How does a binder grip β-strands on which hydrophobic side chains lie scattered among acids and bases? It has to cover the nonpolar patches without stranding a charge away from water. Here a nanobody meets that problem on FabZ, a 3-hydroxyacyl-[acyl-carrier-protein] dehydratase from Rhizobium rhizogenes. Nothing has been assayed: all structures and effects on binding are model predictions.

Target: MTEDAKTSLSSADIIEIMKLLPHRYPFLMVDRIIEIDSDNSAIGIKNVTANEPQFTGHFPGSPIMPGVLLIEGMAQTAGAICARKDGIGGNLVYFMTIDNARFRKPVVPGDRVEFHVVKQKQRGTIWKFHCDAKVDGSVVAEADIGAMIVRKDPDQA

Starting nanobody: QVQLVESGGGLVQAGDSLRLACAASGIDFSRSSMGWFRQAPGKEREYIARILAHNDKTYYADSVKGRYTISRDNAKNTAYLQMNSLKPEDTANYYCAAAEGIVPTRRESYYDYWGQGTQVTVSS

The predicted pose of the binder on its target:
């Protein structure tokens, strides 16, 4: 069954994601990544739950997922697949640009958000992805994200 | 209501070319990704090609790469599949599919809207 193994779609569970990304509670915004095509594209999954700390302040009595955390989830998804391709986890990812951002529908606890990310271009450690956040097939947010990967200082492991 | 209508199918001989069209209505076409799939009798539906929203990046199944070209005309809300060097193995019912936003995968489950299909028959 080598042919089936060669065509199986790649995925990353939370344990692998935690090796790829330095983000932790409460700022890790991706539970699983599926449909991974090298560092070219993927779908990140975020299950939004009522017990997340941002909802104590955003907004008291009216829990709404902050739009900027959807952007963060998109970036974490893109960053994880880039780190996986390079074989080097834990690198810092610095935003350079967030362009053409649109927030179309609110996201609330109970929503399963999909971060659809597709690489547009890359020059060295600088990459750009187009990203959609979807809930139940509807685009709830979108943005073009440009970022730079910075290797950690080897002496600070 | 979203509607996708395929046209351009028919009977052709091996080696011929054929162009399928998929007219879309009820969606924001320029912000949608379009895909083509096919199903031969007795087989599961097979991914053929897709063209993404926003940047028009195209992807193809290995079985048709180099022979088929997907394209779109946003002014006409229409996607196209140009099929060259057709073989009897290409005989199938061809379906157009659409999804809001980008679709980074070939899996048909990520397309929410489907046409009725158009039959392509390639005789030897």
């Amino acid at each position: 069954m080598t042919e089936d193994a060669k065509t199986s779609l790649s995925s990353a569970d939370i344990i692998e994601i935690m090796k790829l990304l330095p983000h932790r509670y409460p700022f890790l915004m991706v539970d699983r990544i599926i449909e991974i095509d090298s560092d070219n594209s993927a779908i990140g999954i975020k299950n939004v739950t009522a017990n997340e700390p941002q909802f104590t302040g955003h907004f008291p009595g009216s829990p709404i997922m902050p739009g900027v955390l959807l952007i963060e989830g998109m970036a974490q998804t893109a960053g994880a697949i880039c780190a996986r391709k390079d074989g080097i986890g834990g690198n810092l990812v610095y935003f350079m640009t967030i362009d053409n951002a649109r927030f179309r529908k609110p996201v609330v606890p109970g929503d399963r958000v999909e971060f659809h990310v597709v690489k547009q271009k890359q020059r060295g450690t600088i990459w750009k992805f187009h990203c959609d956040a979807k809930v139940d097939g509807s685009v709830v947010a979108e943005a073009d994200i440009g970022a730079m990967i910075v290797r950690k200082d080897p002496d600070q492991a | 209501q979203v509607q996708l209508v395929e046209s351009g199918g028919g009977l052709v001989q091996a080696g011929d070319s054929l162009r399928l069209a998929c007219a879309a209505s009820g969606i924001d076409f320029s912000r949608s990704s379009m895909g083509w799939f096919r199903q031969a009798p007795g087989k599961e539906r097979e991914y053929i090609a897709r063209i993404l929203a926003h940047n028009d990046k195209t992807y193809y199944a290995d079985s048709v790469k180099g022979r088929y070209t997907i394209s779109r005309d946003n002014a006409k809300n229409t996607a196209y599949l140009q099929m060259n060097s057709l073989k009897p193995e290409d005989t199938a019912n061809y379906y157009c599919a659409a999804a809001e936003g980008i679709v980074p995968t070939r899996r048909e489950s990520y397309y929410d809207y489907w046409g009725q299909g158009t039959q392509v028959t390639v005789s030897s």

Numbering is sequential along each chain and follows no antibody scheme. Every swap is in the nanobody, and each mutant is built on and compared with the best design so far, the incumbent.

## Lys57Asp

Lys57, in CDR2, only grazes the target's Lys119. The model estimates that Lys57Asp leaves binding about the same. The aspartate brushes target Gln120 instead, and the nanobody's Ile102 loses contact with target Val117. Charge seems to matter little at this fringe, and the starting design stays the incumbent.

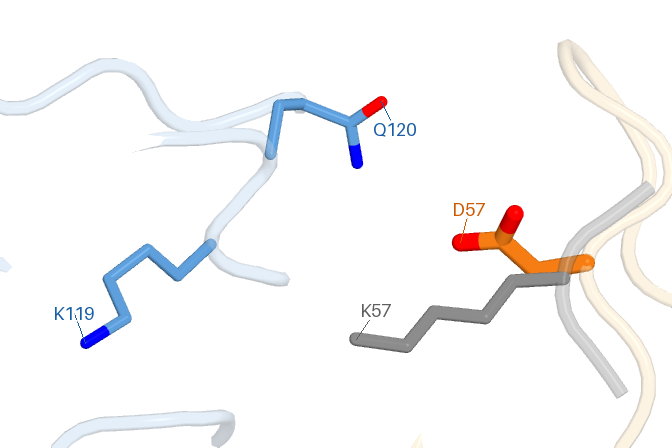
Lys57Asp beside Lys119 and Gln120, with the old side chain gray, the new one orange and target residues blue. Throughout, dashed lines are the polar contacts of just the one model drawn; only those that persist from model to model count as bonds in the text.

## Glu100Ala

In CDR3, Glu100 rests against target Val139 and makes a backbone hydrogen bond to Lys134. Glu100Ala produces essentially unaltered predicted binding. The hydrogen bond survives, although the Val139 contact goes, as does one between nanobody Tyr110 and target Glu35. The backbone probably does the useful work here. The swap is not kept.

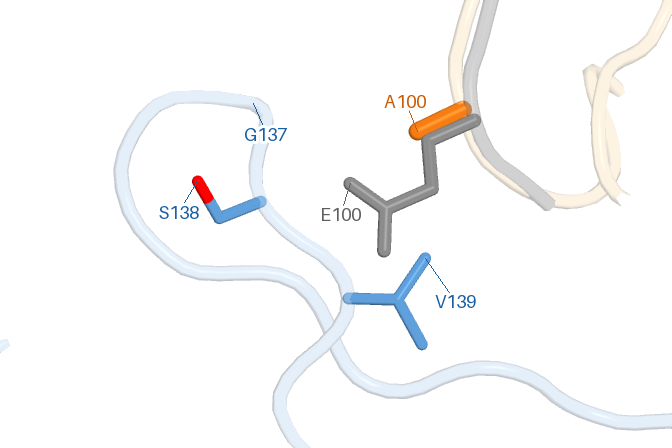
Glu100Ala with target Gly137, Ser138 and Val139.

## Ile102Arg

Ile102, in CDR3, nestles among the target's His116, Val117, Val118, His130 and Asp132, with backbone hydrogen bonds to Asp132 and Lys134. Predicted binding after Ile102Arg is far worse than the incumbent's. The model cannot place the mutant reliably. A long, charged side chain probably fits poorly in this snug site, even with an aspartate nearby.

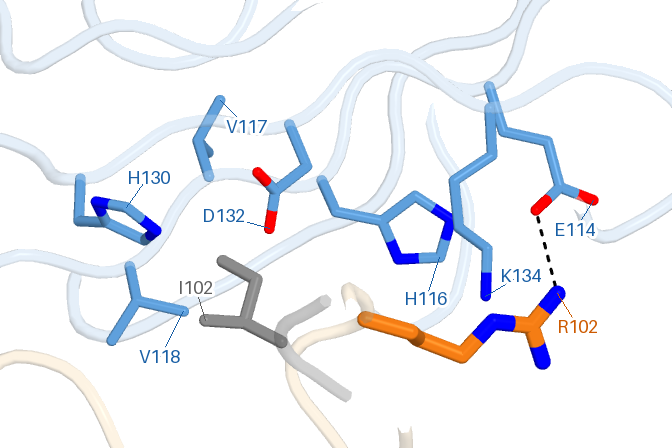
Ile102Arg with target His116, Val118, His130 and Asp132.

## Ile102Lys/Tyr110Thr

This mutant replaces Ile102 along with CDR3's Tyr110, whose ring covers target Glu35, Ile43 and His116. The computed effect on binding is severely detrimental. No dependable pose emerges. Burying a charge and removing a ring could each be costly, but the pair does not separate them.

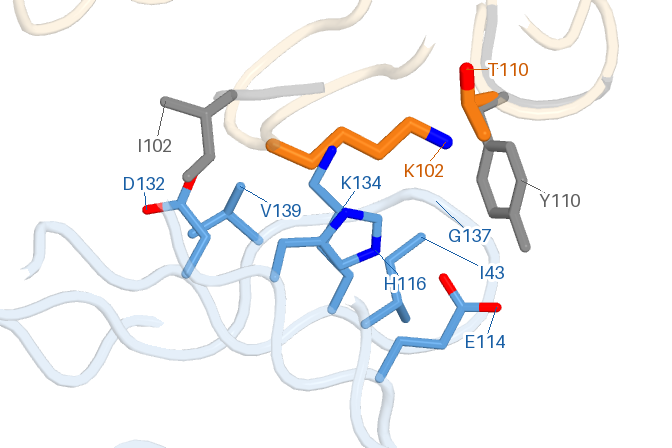
Ile102Lys/Tyr110Thr laid onto the earlier design's pose, near target Ile43, His116 and Asp132.

## Arg31Glu

Arg31, in CDR1, forms a salt bridge with target Glu142 while lying against the like-charged Arg104. The model estimates that Arg31Glu greatly diminishes binding. The mutant's position on the target becomes uncertain. An acid might attract Arg104, but it would presumably turn the Glu142 pairing into a repulsion.

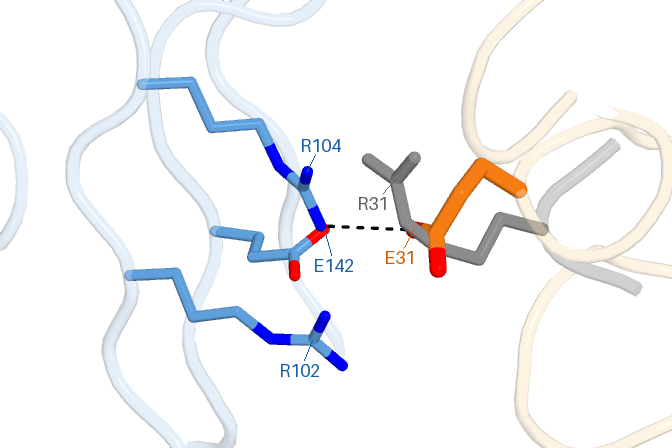
Arg31Glu with target Arg102, Arg104 and Glu142.

## Glu100Lys/Asp112Arg

Two CDR3 acids become bases: Glu100, beside target Lys134 and Val139, and Asp112, which skims Gly137. The pair produces much weaker predicted binding. No convincing complex is found. Added positive charge near Lys134 may be responsible, though neither swap is tested alone.

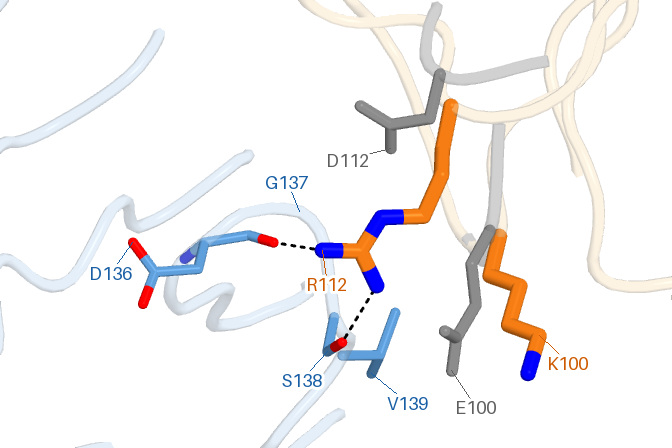
Glu100Lys/Asp112Arg with target Asp136, Gly137, Ser138 and Val139.

## His54Leu

His54, in CDR2, leans on the target's His130. Modelled binding after His54Leu falls far below the incumbent's. The model settles on no clear pose, which suggests that a branched hydrocarbon cannot stand in for the flat, polar ring.

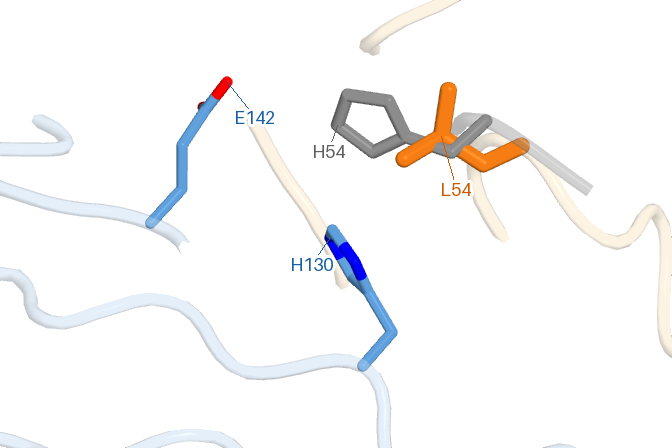
His54Leu with target His130 and Glu142.

## Asn55Leu

The next CDR2 residue, Asn55, makes only glancing contact with target Gln120. The predicted effect of Asn55Leu on binding is strongly favorable. Leucine lies against the target's Val118, Gln120 and His130, probably burying surface that the small amide left open.

Elsewhere, nanobody Lys57 gains a hydrogen bond to the backbone of target Lys119, and nanobody Asp62 and Arg106 reach target Thr2 and Asp4, respectively. Nanobody Tyr110 loses touch with target Glu35. This mutant becomes the incumbent.

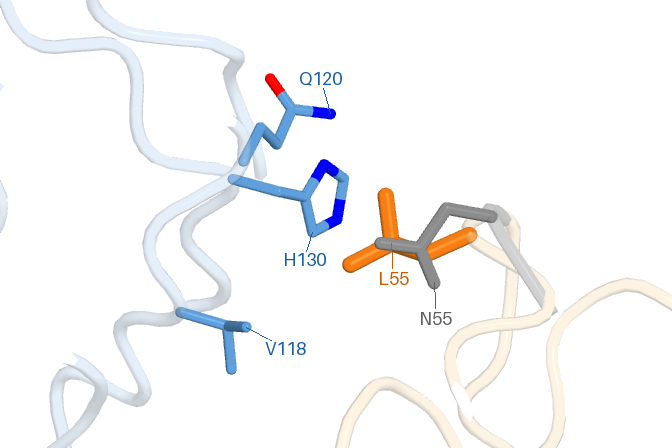
Asn55Leu with target Val118, Gln120 and His130.

## Tyr110Val

In the incumbent, Tyr110 covers target Ile43 and His116. The model estimates that Tyr110Val sharply reduces binding. Valine keeps no stable contact with the target. Although hydrophobic, it is probably too short to span the gap that the ring crosses.

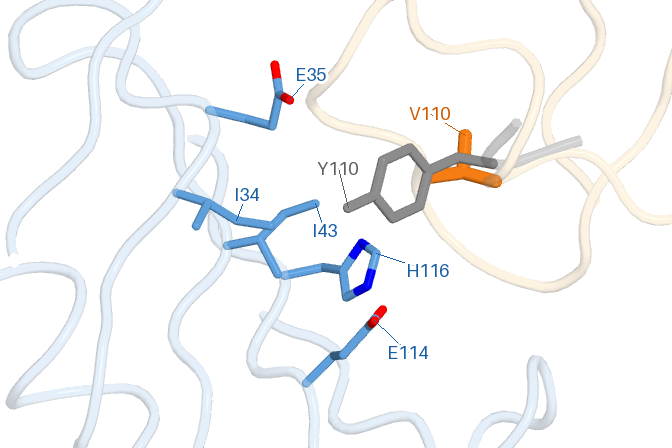
Tyr110Val with target Glu35, Ile43 and His116.

## Ile102Phe

Ile102 still sits among the target's His116, Val118, His130 and their neighbors. Ile102Phe produces far weaker computed binding. The mutant cannot be docked with confidence. Since an uncharged ring fares badly, as arginine does, the site appears to select for size and shape beyond simple hydrophobicity.

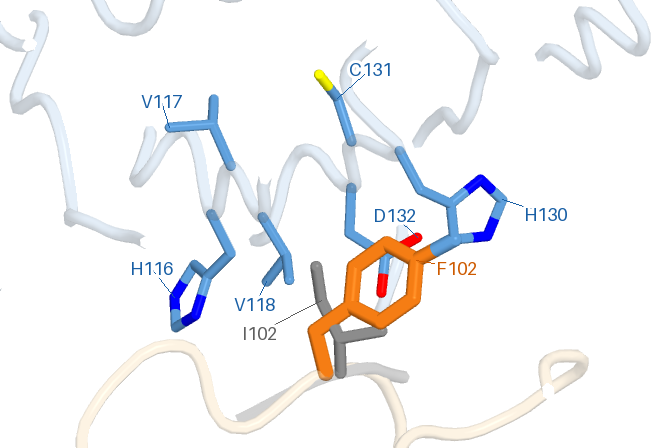
Ile102Phe with target His116, Val118, His130 and Asp132.

## Arg31Asp

In the incumbent's pose, Arg31 lies against target Arg104 without the Glu142 salt bridge. Predicted binding after Arg31Asp is worse than the incumbent's. The aspartate and nanobody Glu100 both form salt bridges with Arg104, but the aspartate also comes close to Glu142. The nanobody loses its contacts with target Thr2 and Asp4, and Glu100 loses a hydrogen bond to the backbone of target Val139.

As with glutamate, repulsion from Glu142 is a plausible cost. New salt bridges need not yield a net gain.

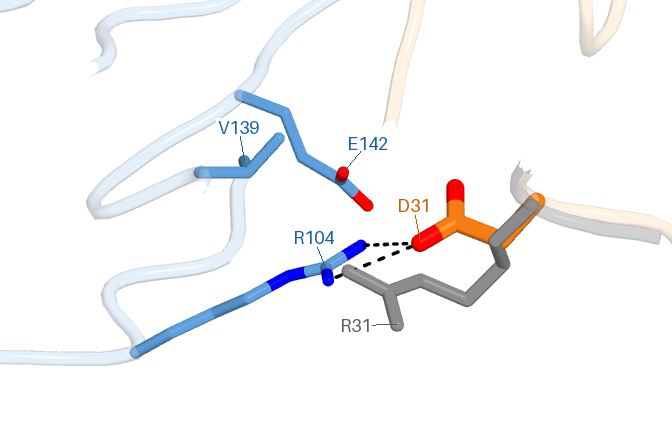
Arg31Asp with target Arg104, Val139 and Glu142.

## Tyr59Leu/Tyr110Phe

Tyr59, in CDR2, just reaches target Val118, while Tyr110 rests on Ile43 and His116. The modelled effect of Tyr59Leu/Tyr110Phe on binding is strongly detrimental. Phenylalanine keeps the tyrosine's contacts and adds target Glu35, but Leu59 has no lasting partner, and contacts with target Thr2 and Asp4 disappear. Either the lost ring at 59 or the lost hydroxyl at 110 could matter.

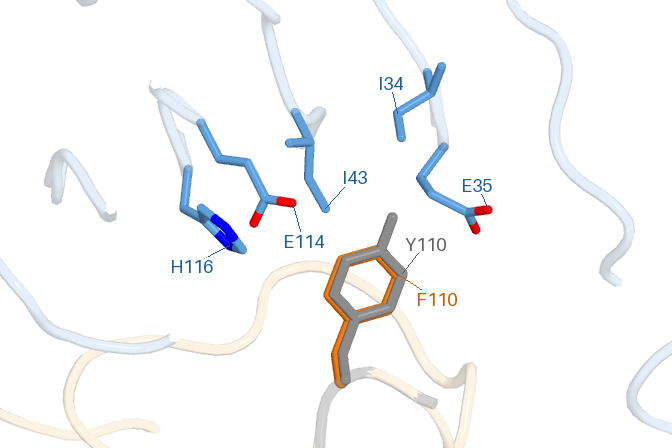
The Tyr110Phe swap with target Glu35, Ile43 and His116.

## Gly101Leu

Gly101, in CDR3, passes lightly over the target's Asp132, Lys134 and Val139. The model estimates that Gly101Leu greatly weakens binding. No trustworthy pose remains. Both flanking residues make backbone hydrogen bonds to the target, so a bulky side chain may push this stretch away or distort it.

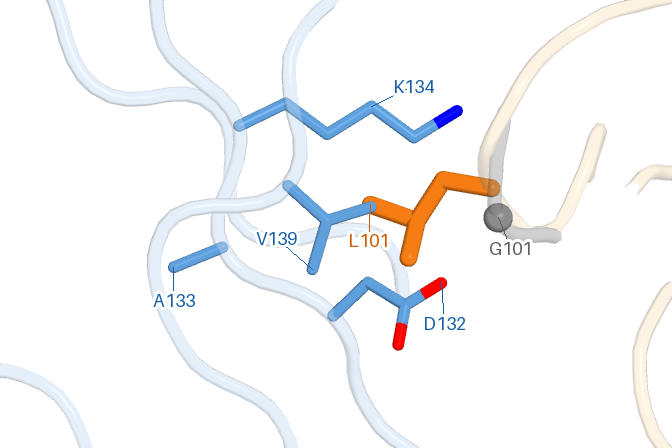
Gly101Leu laid onto the earlier design's pose, near target Asp132, Lys134 and Val139.

## Leu52Ser

Leu52, in CDR2, presses against target Val118. Leu52Ser produces much weaker predicted binding. The placement of the nanobody becomes doubtful, plausibly because a small, polar serine leaves the hydrophobic valine poorly covered.

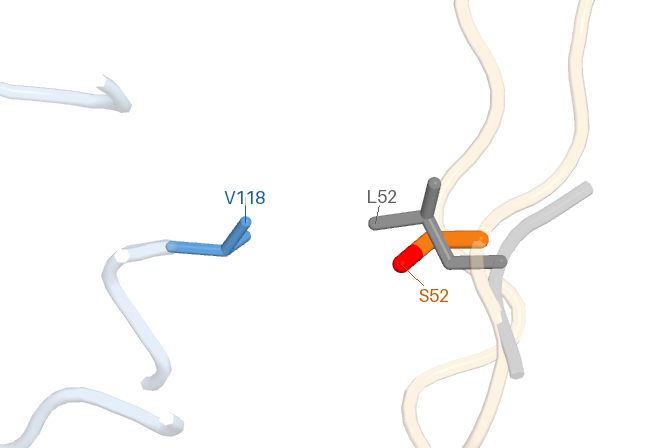
Leu52Ser with target Val118.

## Asp112Ser

Asp112 lies at the rim, scarcely meeting target Gly137. Predicted binding after Asp112Ser is better than the incumbent's. Serine makes no persistent target contact, so the contacts do not explain the gain. The mutant, which retains Leu55, becomes the incumbent.

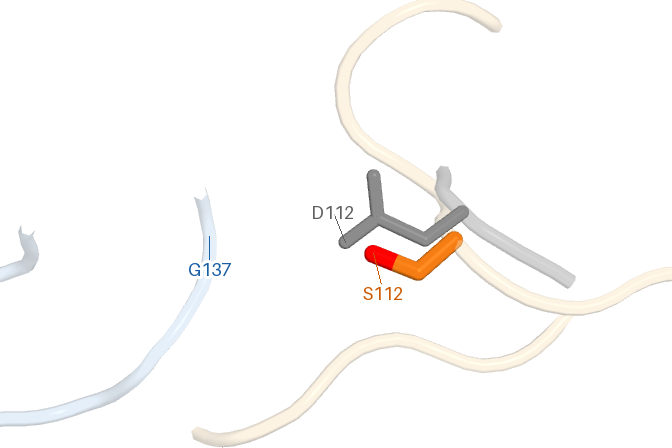
Asp112Ser with target Gly137.

## Arg106Tyr/Arg107Lys

In CDR3, Arg106 forms a salt bridge with target Asp4, and Arg107 forms one with Glu35. The computed effect of Arg106Tyr/Arg107Lys on binding is favorable. Lysine preserves the Glu35 pairing. Tyrosine gives up Asp4 to lie on target Thr7 and Leu9, with a hydrogen bond to the Thr7 backbone. Nanobody Asp62 loses both a backbone hydrogen bond and a like-charge approach to target Asp4.

The new packing may help, but neither swap can be credited alone. Both are kept.

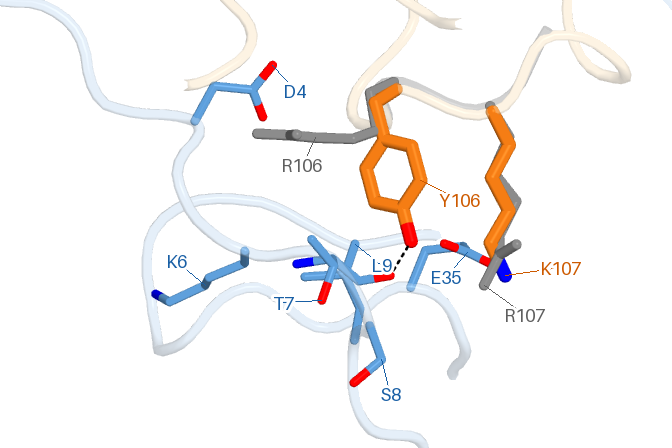
Arg106Tyr/Arg107Lys with target Asp4, Thr7, Leu9 and Glu35.

## What the target asks of a binder

The best design overall is Asn55Leu/Arg106Tyr/Arg107Lys/Asp112Ser. Its interface is modelled with confidence, and it is predicted to bind far better than the starting nanobody.

Final nanobody: QVQLVESGGGLVQAGDSLRLACAASGIDFSRSSMGWFRQAPGKEREYIARILAHLDKTYYADSVKGRYTISRDNAKNTAYLQMNSLKPEDTANYYCAAAEGIVPTYKESYYSYWGQGTQVTVSS

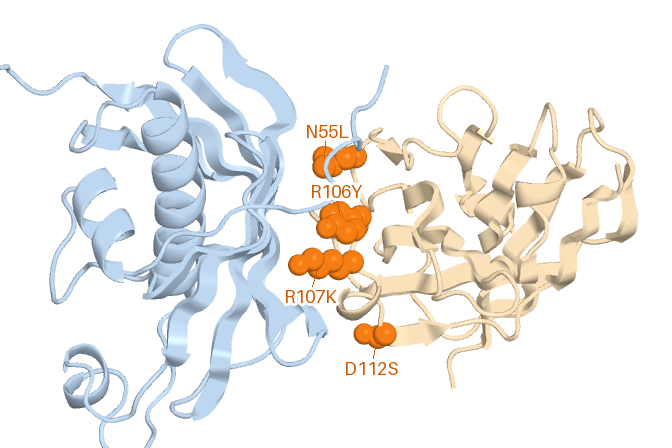
The final complex, with the target pale blue, the nanobody pale orange and side chains that differ from the start as orange spheres.

The predictions favor close-fitting cover for the target's strands around Val118 and His130: isoleucine at nanobody position 102, leucines at 52 and 55, and histidine at 54. They favor glycine at 101, between the backbone hydrogen bonds of residues 100 and 102, and tyrosine at 110 to reach target Ile43 and His116.

Around that core, they favor arginine at 31 near target Glu142, serine at 112, and the combination of tyrosine at 106 on the target's N-terminal loop with lysine at 107 facing Glu35. Positions 57 and 100 each tolerate the single swap tried in the starting design.

The model argues against arginine or phenylalanine at 102, bulk at 101, leucine at 54, small side chains at 52 or 110, an acid at 31, and bases at 100 and 112 together. Added hydrophobic surface is predicted to pay where there appears to be room for it, as at 55.